The target was an archaeal CTLH domain-containing protein, of which the sequence used may be a single domain. Its binding site was a mostly helical surface with adjoining loop residues, mixing hydrophobic and charged side chains.

Target sequence: MVEPGLTHRFPMLRRAIEHQVVQGRFDESLRLVEELFSLAPDDAGLSKLKARFAADLVKRAVQAQKIEAASRIVELFESKVPAAHLGDQERQALKRAKEDLVSL

Starting nanobody (VHH): QLQLQESGPGLVKPSETLSLTCTVSGGSIRIGVLLWGWIRQPPGKGLEWIGHISYSGSANYNPSLENRVTISVDTSKNQFSLKLSSVTAADTAVYYCANYIKEYEGEVELGYRGQGTLVTVSS

Residues are numbered sequentially along each chain, not by an antibody scheme. On the target, the site took in helical residues from Ile67 to Glu78, a mostly loop segment from Val81 to Leu86, and a second helical stretch from Arg91 to Val102. All structures and shifts in binding were computed by a model assessing predicted interfaces, and none was measured. Each design was built on the best one so far, called the template.

The first design, N99M+I101L in CDR3, was predicted to be helpful. The binder's Asn99 had made no steady contact, whereas Met99 lay against target Val102 and Leu104. Position 101 exchanged its contact with target Val102 for one with Lys98. Methionine plausibly suited its hydrophobic neighbours better than asparagine, though the two changes were not separated. This design became the template.

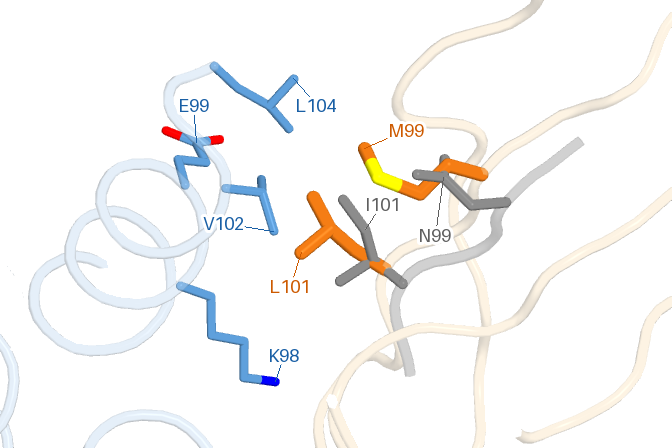
N99M+I101L near target Lys98, Glu99, Val102 and Leu104, with old side chains in gray, new ones in orange and target residues in blue. The close-ups each come from a single predicted structure, whose polar contacts are dashed; the text goes by what most predictions agree on, which may be fewer bonds.

K102S+E105D was predicted to be harmful. In the template, the backbone of binder Lys102 hydrogen-bonded to target Lys98, and binder Glu105 rested on target Ala83. With both side chains shortened, the nanobody could not be placed reliably, leaving each change's share unclear.

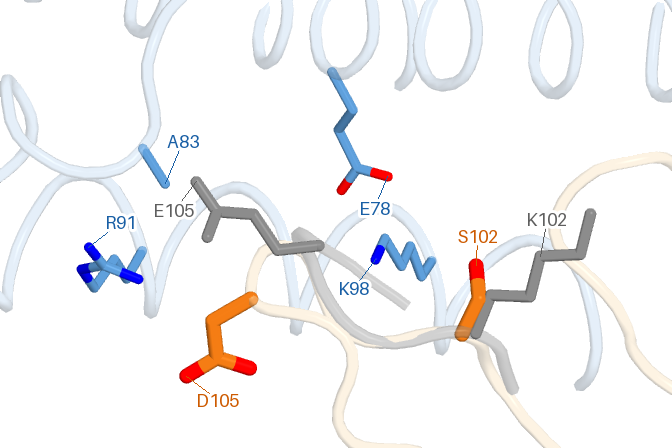
K102S+E105D with target Glu78, Ala83, Arg91 and Lys98.

For K102A alone, the prediction was also harmful, and the pose was uncertain. Alanine can still form backbone hydrogen bonds, so the old contact with target Lys98 did not explain the result. The lysine may have contributed through its charge or by shaping CDR3.

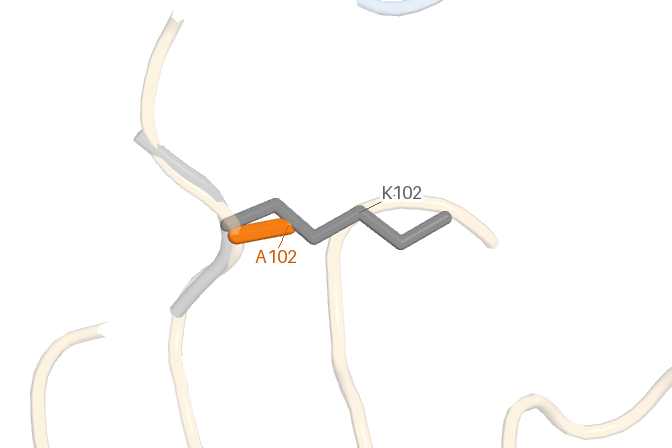
K102A, with no target residue near enough to be drawn.

G32S+V33A+L101I+E105P was predicted to be very harmful. In the template's CDR1, Gly32 and Val33 both made backbone hydrogen bonds to target Ser71, and the valine nestled against target Ser71, Val74 and Leu101. Binder Leu101 and Glu105 touched target Lys98 and Ala83, respectively. No dependable pose emerged. Lost packing from the smaller alanine, or backbone restrictions from replacing glycine and adding proline, could have been responsible.

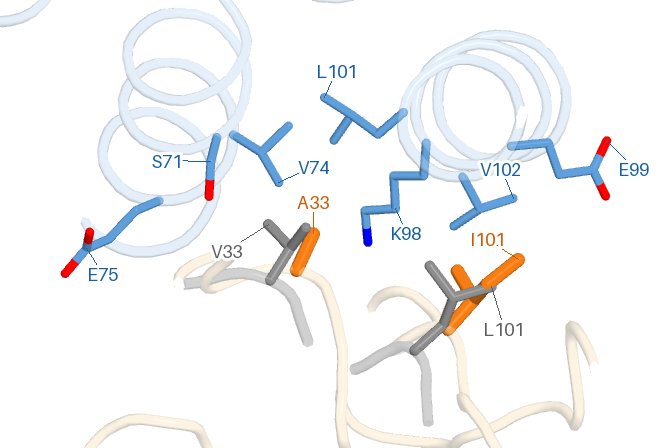
V33A+L101I from this design, with target residues including Ser71, Val74, Lys98 and Val102.

The model likewise rated M99R+L101Y+K102L+E105G very harmful. These changes replaced the CDR3 residues that met target Val102, Leu104, Lys98 and Ala83, and put a charge where methionine had faced hydrophobic side chains. Without a credible structure, the damage could not be assigned to any one change.

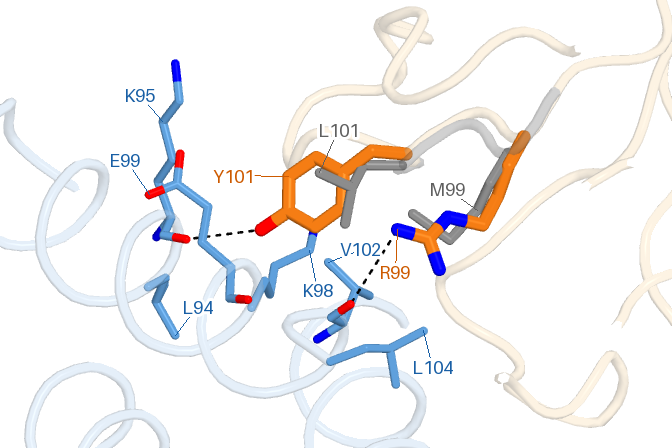
M99R+L101Y from this design, with target residues including Lys98, Glu99, Val102 and Leu104.

Y104T was predicted to be very harmful by itself. Binder Tyr104 had sat among target Phe77, Glu78, Ala83 and Leu86 while hydrogen-bonding to the backbone of target Val81. Threonine also has a hydroxyl but was probably too short to fill this pocket or reach that backbone, and the model found no convincing arrangement.

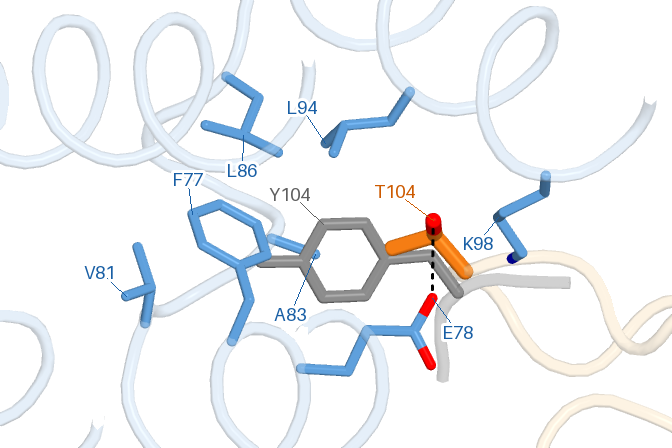
Y104T among target residues including Phe77, Glu78, Val81, Ala83 and Leu86.

Taken alone, M99R was predicted to be harmful. Where methionine had covered target Val102 and Leu104, arginine only grazed Val102, and the salt bridge from binder Glu109 to target Lys95 disappeared as well. This patch appeared to prefer a nonpolar partner, consistent with the original asparagine's lack of contact there.

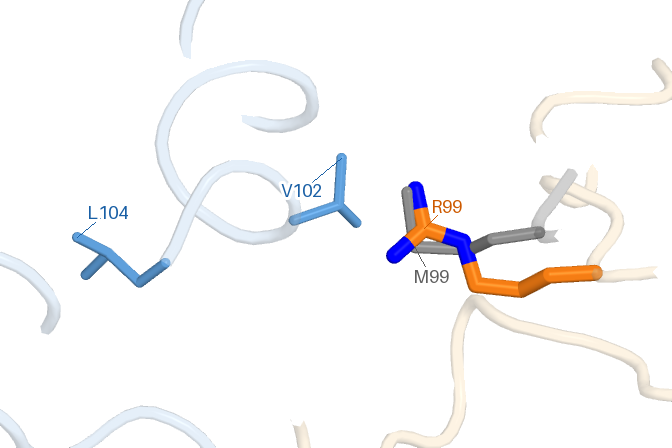
M99R beside target Val102 and Leu104.

Also taken alone, L101Y was predicted to be helpful. Tyrosine kept leucine's contact with target Lys98 and extended to Glu99, perhaps because a broad ring can lie along the carbon stems of charged side chains. Elsewhere, binder Arg30 gained a salt bridge to target Glu68, binder Tyr104 reached target Leu94, and binder Val33 shifted its packing from target Ser71 to Glu75. Binder Met99 lost touch with target Val102. This design became the template.

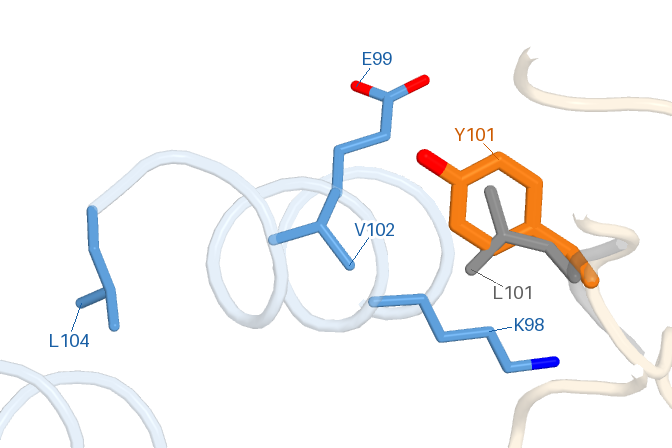
L101Y beside target Lys98, Glu99, Val102 and Leu104.

At the same position, Y101D was predicted to be very harmful and gave no trustworthy pose. Aspartate removed the ring that had lain on target Lys98 and Glu99. Its negative charge may also have been repelled by that glutamate, despite the neighbouring lysine.

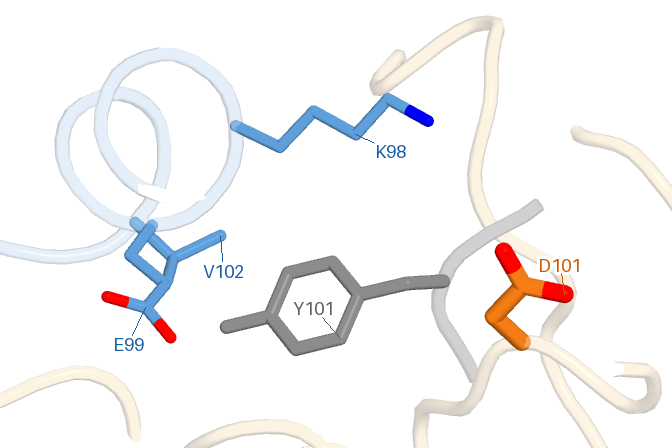
Y101D laid onto the template's pose, with target Lys98, Glu99 and Val102.

I31G+K102E+Y104N+E109T came out as very harmful in the prediction. It altered the binder's packing partner for target Ile67, the residue bonded to target Lys98, the pocket tyrosine and the salt-bridge partner of target Lys95. The complex could not be modelled with confidence, plausibly because CDR1 and CDR3 lost support together.

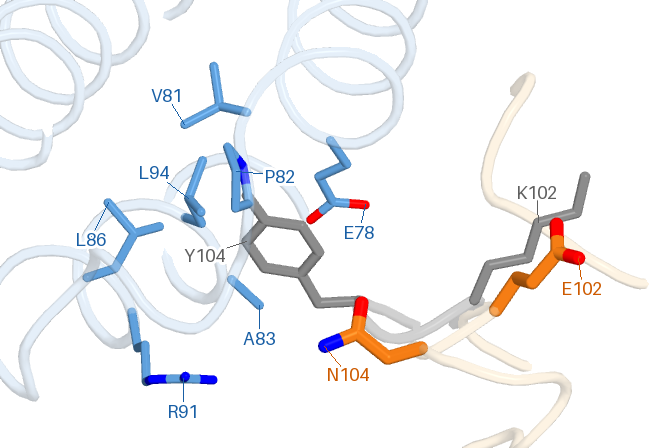
K102E+Y104N from this design laid onto the template's pose, with target residues including Glu78, Val81, Ala83 and Arg91.

V33R+K102W was predicted to be very harmful. Binder Val33 had fitted against target Val74 and Glu75, and the backbones at binder positions 33 and 102 had bonded to target Ser71 and Lys98, respectively. Bulkier residues may have prevented such a close approach, but the pose was too uncertain to tell.

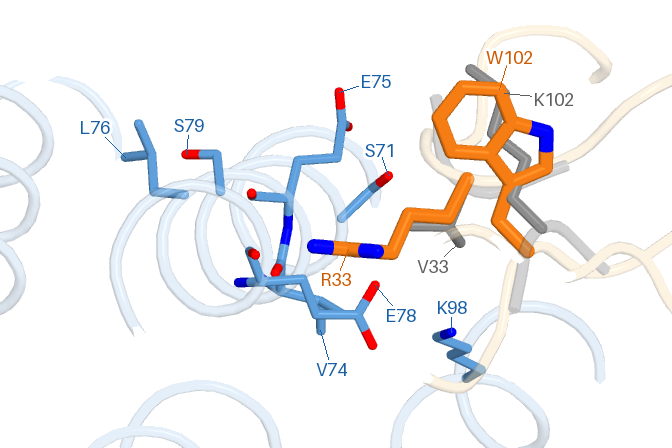
V33R+K102W laid onto the template's pose, with target residues including Ser71, Val74, Glu75 and Lys98.

The prediction for L34M in CDR1 was very harmful too. Leucine had touched target Val102, and methionine kept that contact while adding target Leu101. The contacts did not explain the loss. One possibility was that the branched leucine supported the binder's own loop structure better.

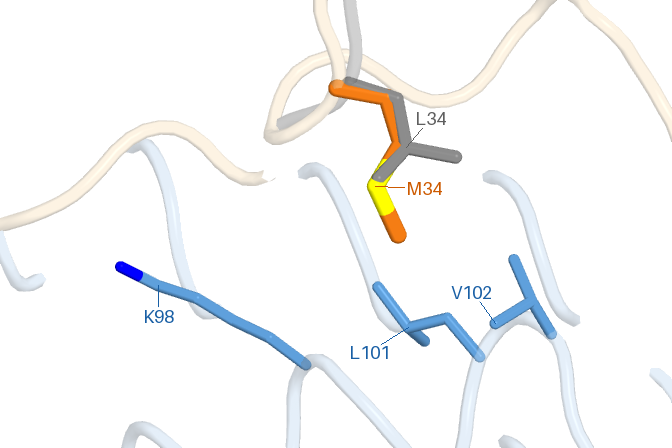
L34M near target Lys98, Leu101 and Val102.

Y104F was predicted to be harmful. The ring stayed against target Phe77, Glu78, Ala83 and Leu86, but the hydrogen bond to target Val81 and the contact with Leu94 were gone. The penalty was milder than threonine's had been, suggesting that the ring did much of the work and its hydroxyl added to it.

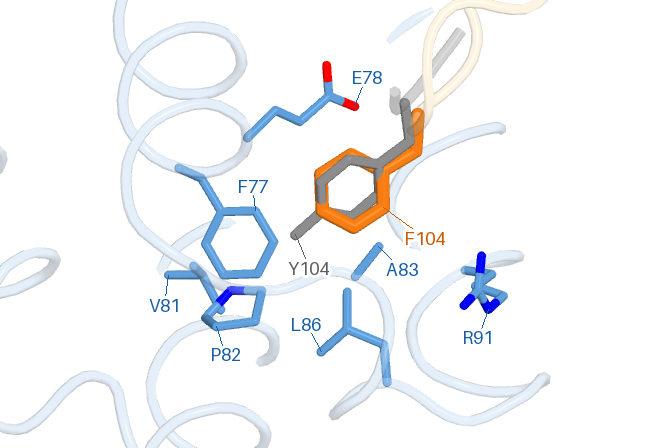
Y104F among target residues including Phe77, Glu78, Val81, Ala83 and Leu86.

Combining G26W+Y101I+K102Y+Y104M was predicted to be very harmful and left the binding pose unresolved. Binder Gly26 had no lasting target contact, but the other positions had engaged target Lys98, Glu99 and the pocket around Phe77. Losing the rings at binder positions 101 and 104 may have contributed, although neither change was isolated.

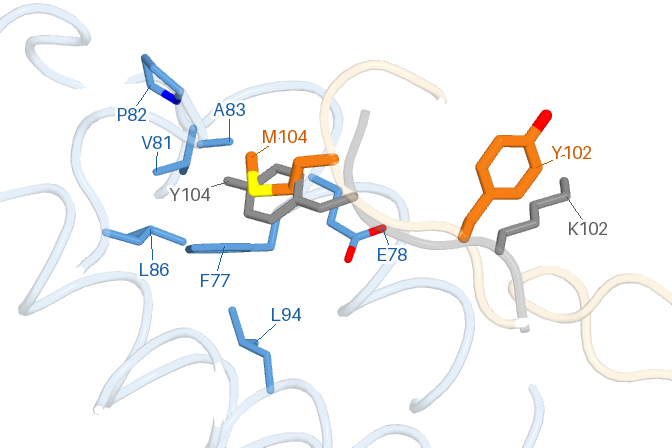
K102Y+Y104M from this design, with target residues including Phe77, Glu78, Leu86 and Leu94.

On its own, Y104N was predicted to be very harmful, again without a reliable pose. Like threonine, asparagine offered hydrogen bonding but presumably could not replace the ring's packing against target Phe77, Leu86 and Leu94.

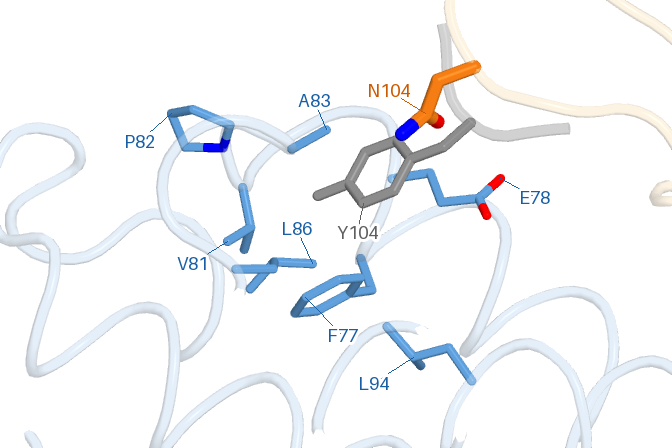
Y104N among target residues including Phe77, Val81, Leu86 and Leu94.

The model judged V33F harmful. Phenylalanine kept the contact with target Val74 and reached target Lys98, Leu101 and Val102, but gave up the Glu75 contact and the backbone bond to Ser71. Although binder Met99 regained target Val102, binder Ile31, Lys102 and Tyr104 lost their respective links to target Ile67, Lys98 and Leu94. The larger side chain seemed to win its contacts by unseating both loops.

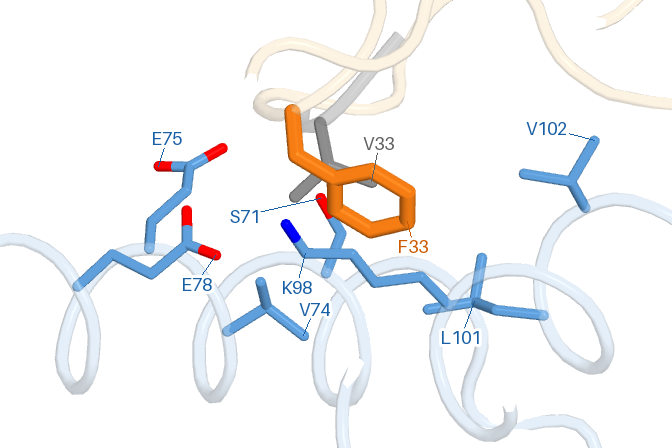
V33F among target residues including Ser71, Val74, Lys98, Leu101 and Val102.

I31L was predicted to be helpful. Isoleucine had touched only target Ile67, whereas leucine also met Glu68 and Ser71. Nearby, binder Ser28 settled against target Glu68, binder Gly32 gained a backbone hydrogen bond to target Glu75, and binder Val33 moved its packing from target Glu75 to Lys98. Shifting the side chain's branch away from the backbone probably let CDR1 fit the helix better. This design became the template.

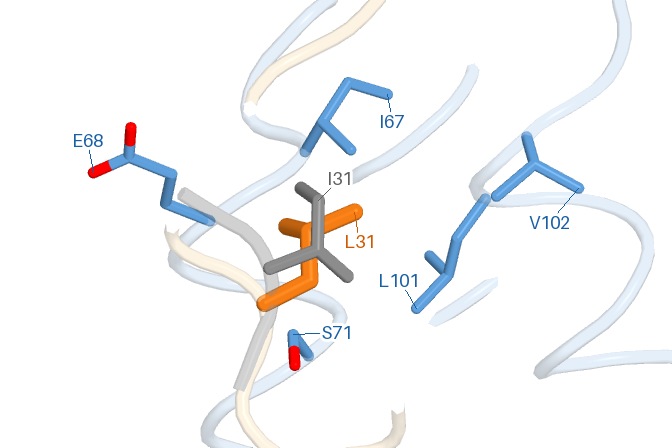
I31L with target residues including Ile67, Glu68 and Ser71.

Y101L+E103L+E105G+E107G was predicted to be helpful and was kept. Binder Leu101 held target Lys98 and Glu99 as tyrosine had, while trading target Val102 for Lys95. Position 103 stayed marginal, brushing target Lys98 and now Glu78, and position 107 had no steady contact before or after. Binder Glu105 had by then formed a salt bridge with target Arg91, which glycine gave up along with most of the Ala83 contact. However, binder Tyr104 gained a hydrogen bond to the backbone of target Pro82, and binder Glu109 added packing against target Lys95. A less acidic, more flexible CDR3 may have seated better, but no single change could be credited.

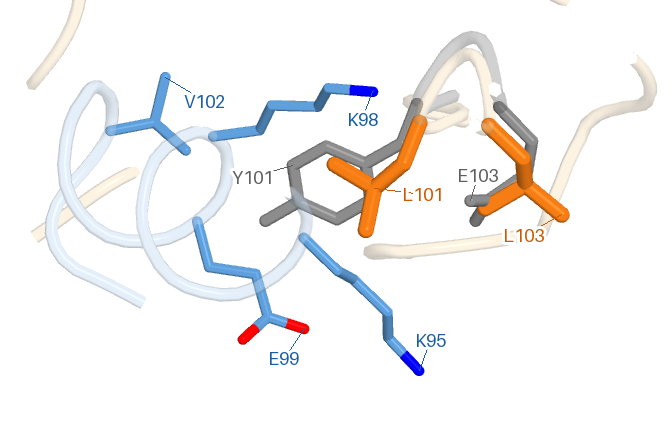
Y101L+E103L from this design, with target Lys95, Lys98, Glu99 and Val102.

That design ranked best overall, with predicted binding far better than the starting nanobody's. Relative to the start, it carried I31L+N99M+I101L+E103L+E105G+E107G.

Final sequence: QLQLQESGPGLVKPSETLSLTCTVSGGSIRLGVLLWGWIRQPPGKGLEWIGHISYSGSANYNPSLENRVTISVDTSKNQFSLKLSSVTAADTAVYYCAMYLKLYGGGVELGYRGQGTLVTVSS

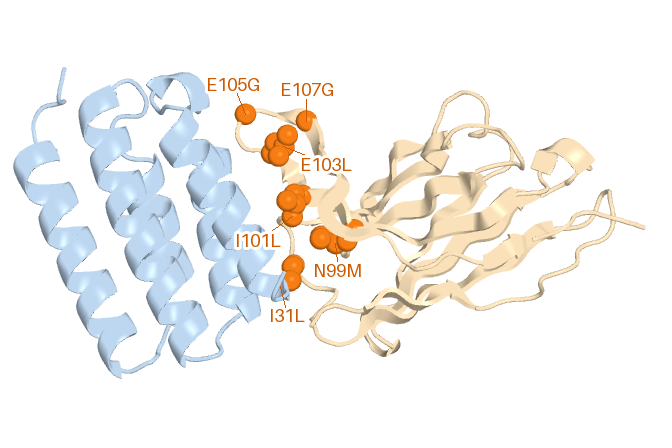
The whole final complex, with the target in pale blue, the binder in pale orange and side chains that differ from the start as orange spheres.

The predictions favored a binder that held this target with both CDR1 and CDR3. The clearest preference was tyrosine at binder position 104, with its ring among target Phe77, Leu86 and Leu94 and hydrogen bonds to the backbone of target Val81 and Pro82. Along the target helix bearing Lys95, Lys98 and Glu99, the better designs had leucine or tyrosine at binder position 101, lysine at 102 and a salt-bridging glutamate at 109. Methionine was preferred to arginine at binder position 99, although it made no steady contact in the final complex, and the glutamates at 103, 105 and 107 were dispensable in the combination tried. In CDR1, the favored arrangement was Leu31 against target Ile67, Ser28 and Arg30 paired with target Glu68, and compact Gly32 and Val33 bonding through their backbones to target Ser71. The predictions argued against giving the binder a small polar residue at 104, aspartate at 101, a replacement for Lys102, or phenylalanine at 33 or methionine at 34, even though the latter two reached more of the target.